# Mutations in a minibinder against a Pseudomonadota monooxygenase

The target, a monooxygenase or one domain of it: MITEYVLFDVPKTMTREQVVAGMRAVAPKWRAMPDLIRKTFVYDPDGGQTGAFYLWKNKAAAVRAHDAAWREGVLKNFGSVPVIRYFQTPLVVDNALQETIEEVSVA

The starting binder, 91 residues long: SVEKEAEQLVEQANQDAIVFSAFGVILTLAEKDEKKAEELLKKLGEKLLSSPKPKALIDFLEYAFEELYPYYKNEVLKREYERIIEEAKKR

The target site spans a loop carrying Val10, Pro11, Thr13 and Met14, a helical stretch from Glu17 to Ala32, and another from Trp70 to Phe78. The binder faces it with helices 1, 2 and 4.

All structures and binding effects here are computed, not measured. Each mutant is made from and compared with the reference, the best design so far.

## Tryptophan in place of Gly24, aspartate in place of Tyr71

Binder Gly24, in helix 2, grazes target Ala25, while Tyr71, in helix 4, rests on target Pro28 and Lys29. Could these mutations cost the binder some grip?

Yes, the predicted grip loosens greatly, and no reliable pose emerges. Crowding by tryptophan or loss of the tyrosine ring could each be responsible.

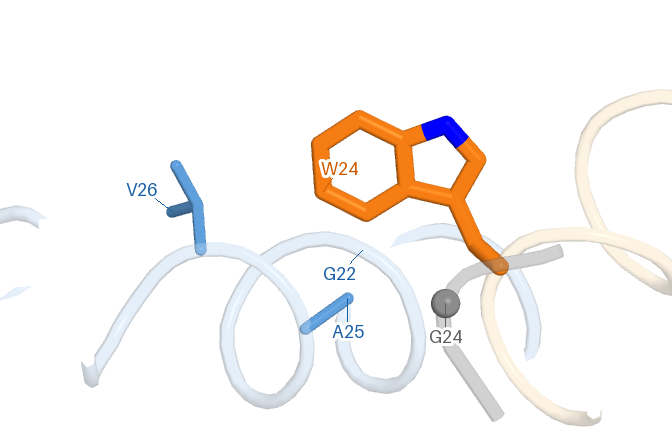
Tryptophan (orange) in place of Gly24 (gray), overlaid on the reference pose, with target Gly22, Ala25 and Val26 (blue). The close-ups each come from a single predicted structure, whose polar contacts are dashed; only those that persist from model to model count as bonds in the text.

## Tyrosine in place of Gly24

Here binder Gly24, beside target Ala25, changes alone. Is binding preserved?

No, predicted binding is sharply reduced, and the pose is uncertain. There is probably too little room between the helices for a ring.

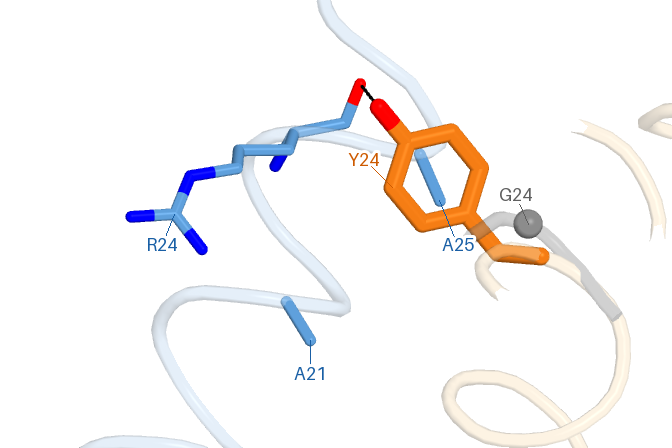
Tyrosine in place of Gly24, with target Ala21, Arg24 and Ala25.

## Alanine in place of Phe60

Binder Phe60, in helix 4, lies against target Lys76 and Asn77. Does the alanine mutant outperform the reference?

It does, by a wide predicted margin, and becomes the reference. Ala60 only brushes Lys76. Binder Asp16 now forms a salt bridge with that lysine, and binder Ala17 reaches Asn77, though contacts with target Pro11 and Gly22 are lost. The bulky ring may have kept helix 2 from this polar patch.

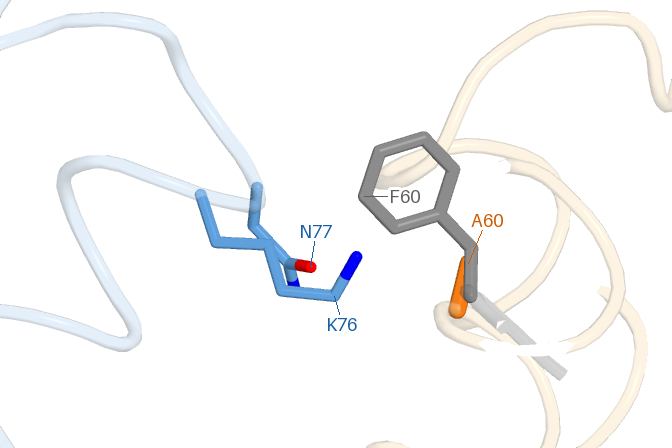
Alanine in place of Phe60, with target Lys76 and Asn77.

## Aspartate in place of Gln15, lysine in place of Tyr71

Binder Gln15, in a loop, hydrogen-bonds to target Thr13, and Tyr71 covers target Pro28, Lys29 and Ala32. Does this mutant lose affinity?

Yes, much predicted affinity is lost, and no dependable pose remains. The new lysine may repel Lys29, but the aspartate could also contribute.

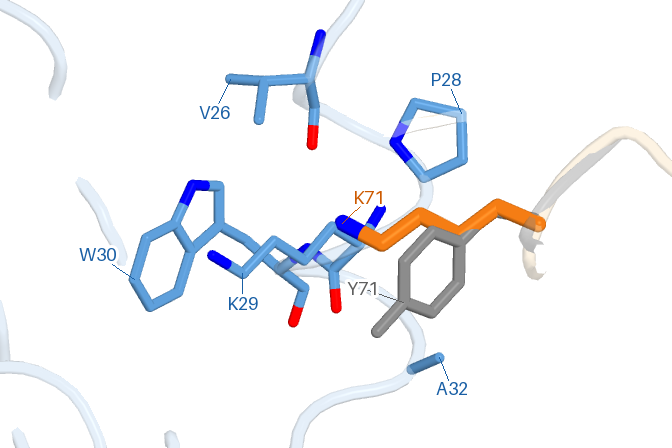
Lysine in place of Tyr71, overlaid on the reference pose, with target Pro28, Lys29 and Ala32.

## Isoleucine in place of Glu5

Binder Glu5, in helix 1, forms a salt bridge with target Arg24. Is isoleucine's effect on affinity positive, negative or null?

Essentially null, as predicted, so the reference stays. Ile5 meets target Glu17, Gln18 and Ala21, and the pose shifts. Binder Gln8 replaces Gln12 in bonding to Gln18, and Pro11 contacts form, while the Thr13 bond and Lys76 bridge break. Gains and losses seem to cancel.

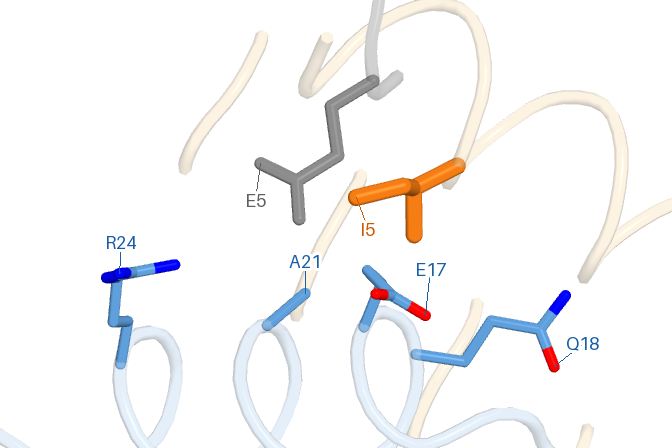
Isoleucine in place of Glu5, with target Glu17, Gln18, Ala21 and Arg24.

## Phenylalanine in place of Ser21

Binder Ser21, in helix 2, hydrogen-bonds to the target backbone at Gln18 and Gly22 and touches target Ala21. Could phenylalanine loosen the grip?

No, the modelled grip stays about as before, and the reference stands. The ring settles among target Val10, Met14, Gly22 and Phe78. The pose shifts, breaking the bridges to target Arg24 and Lys76, which may offset the hydrophobic gain.

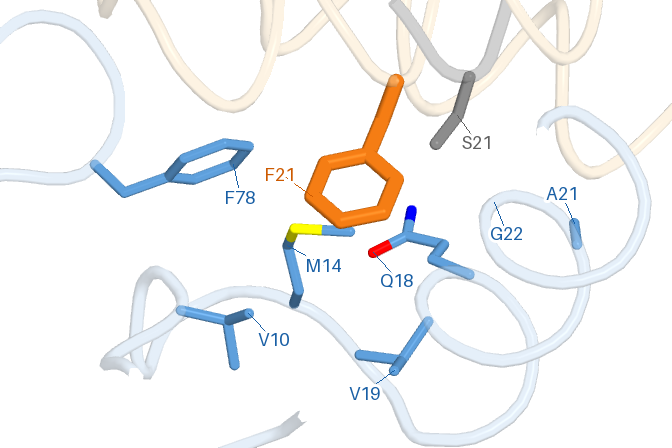
Phenylalanine in place of Ser21, with target Val10, Met14, Gly22 and Phe78.

## Alanine in place of Gln12, proline in place of Gly24

Binder Gln12, in helix 1, hydrogen-bonds to target Gln18, and Gly24 skims target Ala25. Is binding preserved?

No, predicted binding falls steeply. Pro24 presses on Ala25, Ala12 hardly reaches Gln18, and helix 2 loses contacts with target Met14, Gln18 and Asn77. Proline may strain that helix, though its effect cannot be separated from the lost hydrogen bond.

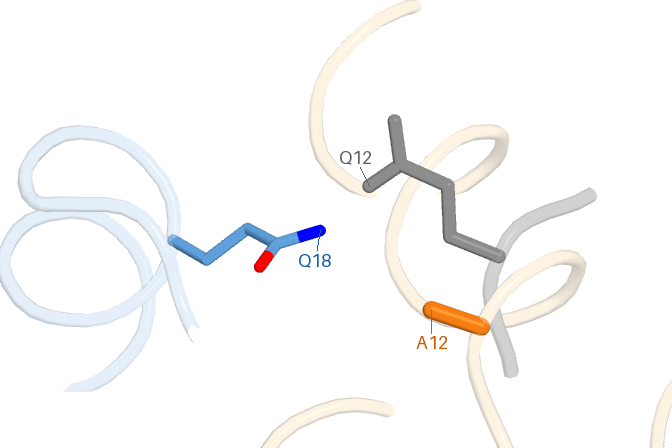
Alanine in place of Gln12, with target Gln18.

## Glycine in place of Asp16, phenylalanine in place of Ser21

Binder Asp16, in helix 2, pairs with target Lys76, and Ser21 bonds to the target backbone at Gln18 and Gly22. Does this mutant outperform the reference?

Yes, it is predicted to bind better and becomes the reference. Phe21 again meets target Val10, Met14, Gly22 and Phe78, while Gly16 grazes target Asn77. In the shifted pose, binder Gln8 bonds to Gln18 and Glu5 leaves target Arg24. Phenylalanine alone is neutral, so glycine appears to help in its company, perhaps by removing a charge that the shift leaves unpaired.

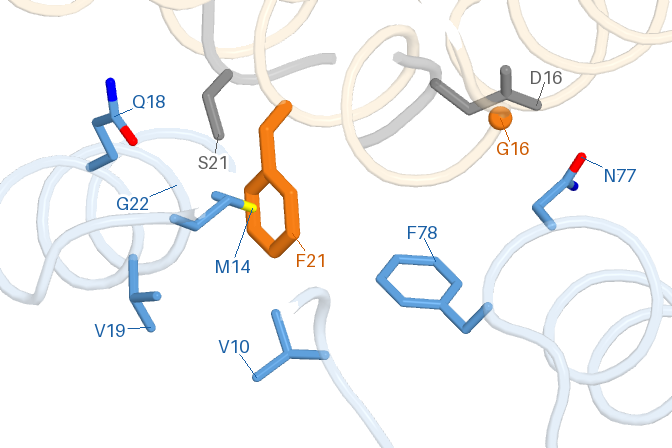
Phenylalanine in place of Ser21 and glycine in place of Asp16, with target Val10, Met14, Asn77 and Phe78.

## Isoleucine in place of Glu5, alongside Gly16 and Phe21

Binder Glu5 now rests against target Glu17, Gln18 and Ala21. Does the isoleucine mutant lose affinity?

No, it gains predicted affinity and is carried forward as the reference. Ile5 touches the same residues. With no salt bridge left to sacrifice, a nonpolar side chain probably suits this spot better than a negative charge beside Glu17.

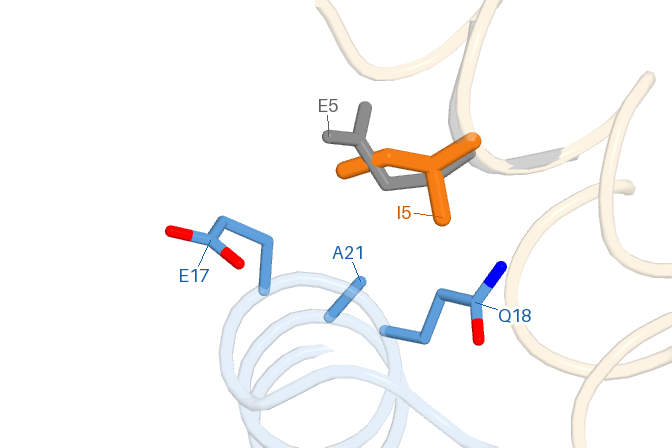
Isoleucine in place of Glu5, with target Glu17, Gln18 and Ala21.

## Methionine in place of Ala17, asparagine in place of Glu67

Binder Ala17, in helix 2, touches target Pro11 and Phe78 and shares a backbone hydrogen bond with Asn77. Binder Glu67, in helix 4, pairs with target Lys29. Is the effect positive, negative or null?

The computed effect is about null, and neither mutation is kept. Met17 adds target Val10, but binder Phe21 exchanges Val10 and Phe78 for target Val19. Asn67 holds Lys29 by a hydrogen bond. Contacts seem mostly to be redistributed.

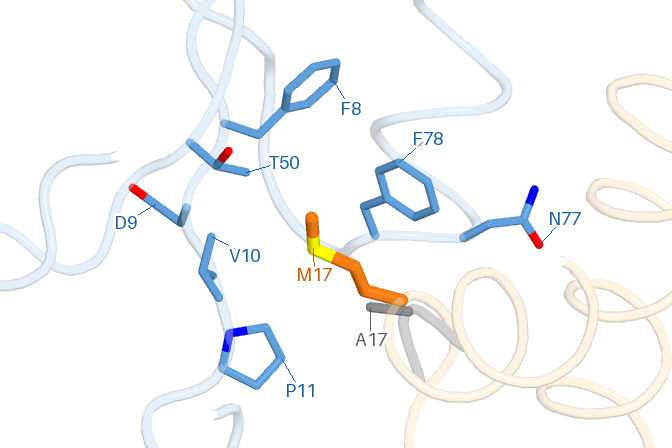
Methionine in place of Ala17, with target Val10, Pro11, Asn77 and Phe78.

## Tyrosine in place of Gln8

Binder Gln8, in helix 1, hydrogen-bonds to target Gln18. Could tyrosine cost some grip?

Yes, the predicted grip loosens. Tyr8 scarcely meets Gln18, and binder Gln12 loses its bond there too, suggesting that these amides form a mutually supporting network.

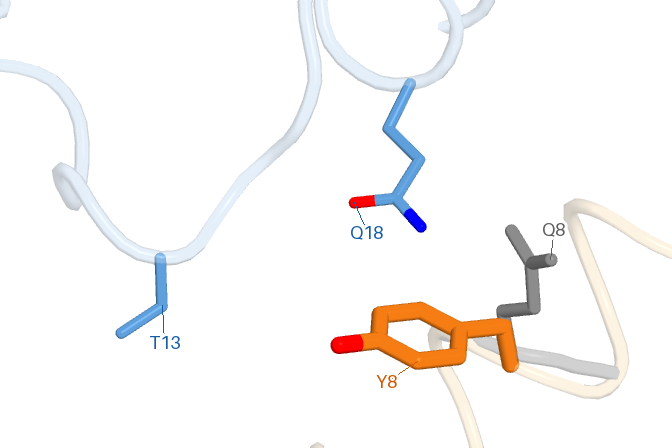
Tyrosine in place of Gln8, with target Thr13 and Gln18.

## Aspartate in place of Gln15, lysine in place of Tyr71, in the Ile5 reference

Binder Gln15 now leans on target Pro11, and Tyr71 still covers target Pro28, Lys29 and Ala32. Is binding preserved?

No, modelled binding is greatly reduced. Lys71 keeps the same neighbours, while Asp15 nearly loses Pro11. These small contact changes hardly explain the drop. Repulsion from Lys29 and loss of the ring's broad surface may contribute, but neither mutation is tested alone.

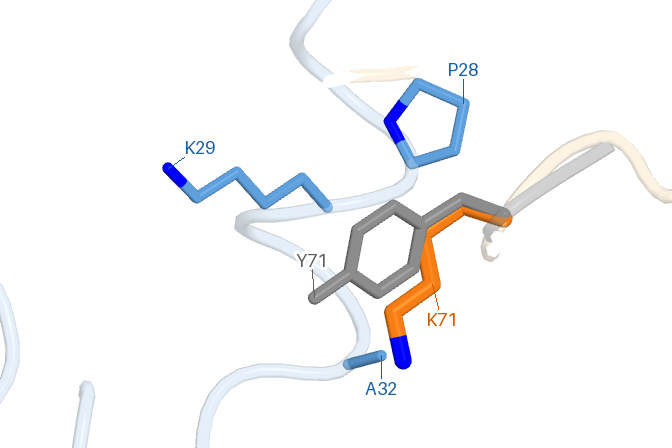
Lysine in place of Tyr71, with target Pro28, Lys29 and Ala32.

## Isoleucine in place of Ala17

Binder Ala17 contacts target Pro11, Phe78 and the Asn77 backbone. Does the isoleucine mutant outperform the reference?

No, predicted performance is on par, so alanine stays. Ile17 adds target Phe8 and Val10, while binder Phe21 again trades Val10 and Phe78 for target Val19. The two binder side chains probably compete for one hydrophobic patch.

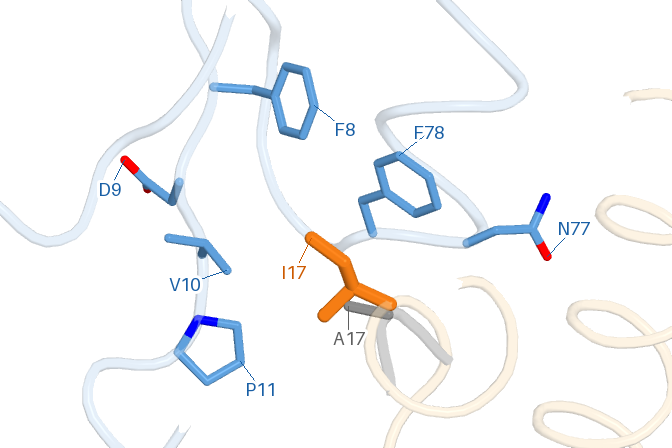
Isoleucine in place of Ala17, with target Phe8, Val10, Pro11 and Phe78.

## Arginine in place of Leu9, phenylalanine in place of Val25

Binder Leu9, in helix 1, sits against target Gln18, and Val25, in helix 2, against target Ala21. Does this mutant lose affinity?

Yes, expected affinity drops sharply, with no trustworthy pose. Either larger side chain might overcrowd the target helix.

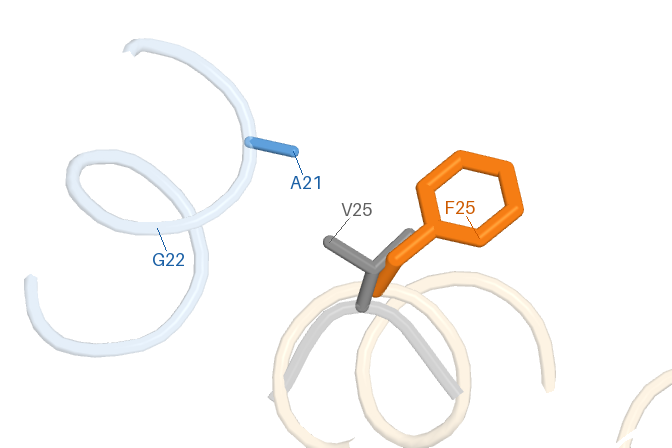
Phenylalanine in place of Val25, with target Ala21 and Gly22.

## Isoleucine in place of both Gln8 and Leu9

Binder Gln8 hydrogen-bonds to target Gln18, which Leu9 also touches. Is the effect positive, negative or null?

The predicted effect is negative. Ile9 maintains contact, but Ile8 only brushes Gln18. The missing hydrogen bond is a plausible cause, as with Tyr8, although Ile9 may share the blame.

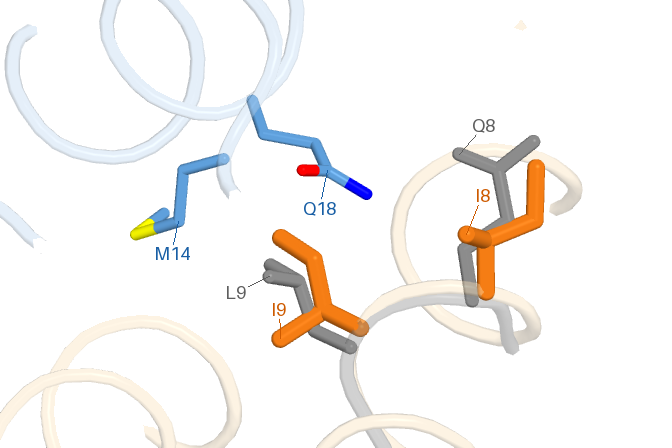
Isoleucine in place of Gln8 and Leu9, with target Met14 and Gln18.

## Tyrosine in place of Gln12, valine in place of Gln15

Binder Gln12 bonds to target Gln18, and Gln15 rests on target Pro11. Could these mutations weaken the grip?

Yes, the computed grip weakens. Tyr12 finds no stable target contact, and Val15 hardly reaches Pro11. Either loss could account for the result.

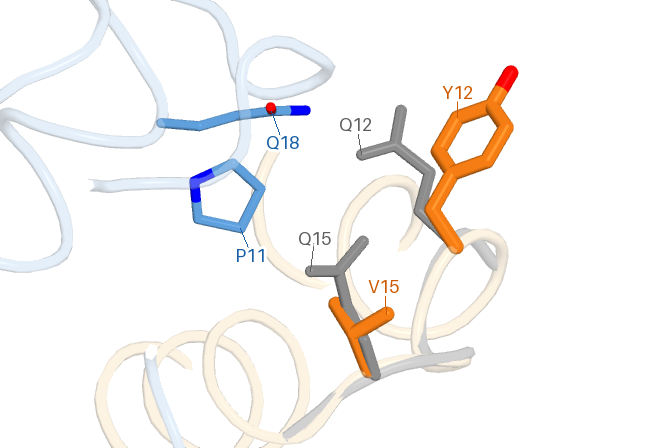
Tyrosine in place of Gln12 and valine in place of Gln15, with target Pro11 and Gln18.

## What this target wants from a binder

The best design carries Ile5, Gly16, Phe21 and Ala60. It has a confidently modelled interface and is predicted to bind far better than the start.

Its sequence: SVEKIAEQLVEQANQGAIVFFAFGVILTLAEKDEKKAEELLKKLGEKLLSSPKPKALIDALEYAFEELYPYYKNEVLKREYERIIEEAKKR

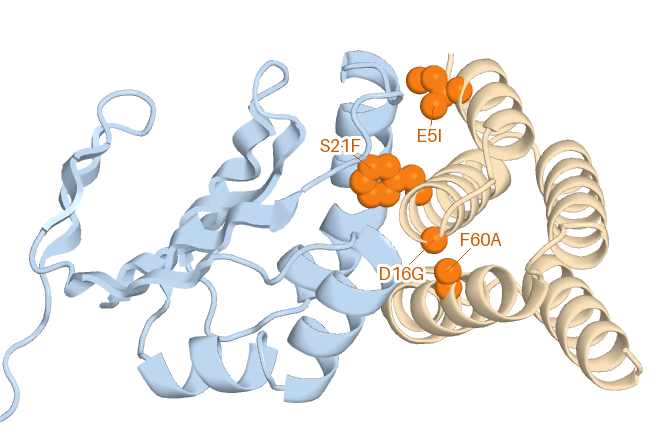
The final complex, with the target pale blue, the binder pale orange and side chains that differ from the start as orange spheres.

On binder helix 1, the predictions favor hydrogen-bonding amides at positions 8 and 12 around target Gln18, with Leu9 alongside. Nonpolar Ile5 helps once the bridge to target Arg24 is gone.

On helix 2, they favor aromatic Phe21, together with Gly16, to cover target Val10, Met14 and Phe78. Alanine suffices at position 17. On helix 4, they favor a small residue at position 60, while the best design retains Glu67 and Tyr71 against target Lys29.

The predictions argue against a ring at binder position 8, 24 or 60. Paired mutations also cast doubt on proline at 24, extra bulk at 9 and 25, and charges at 15 and 71.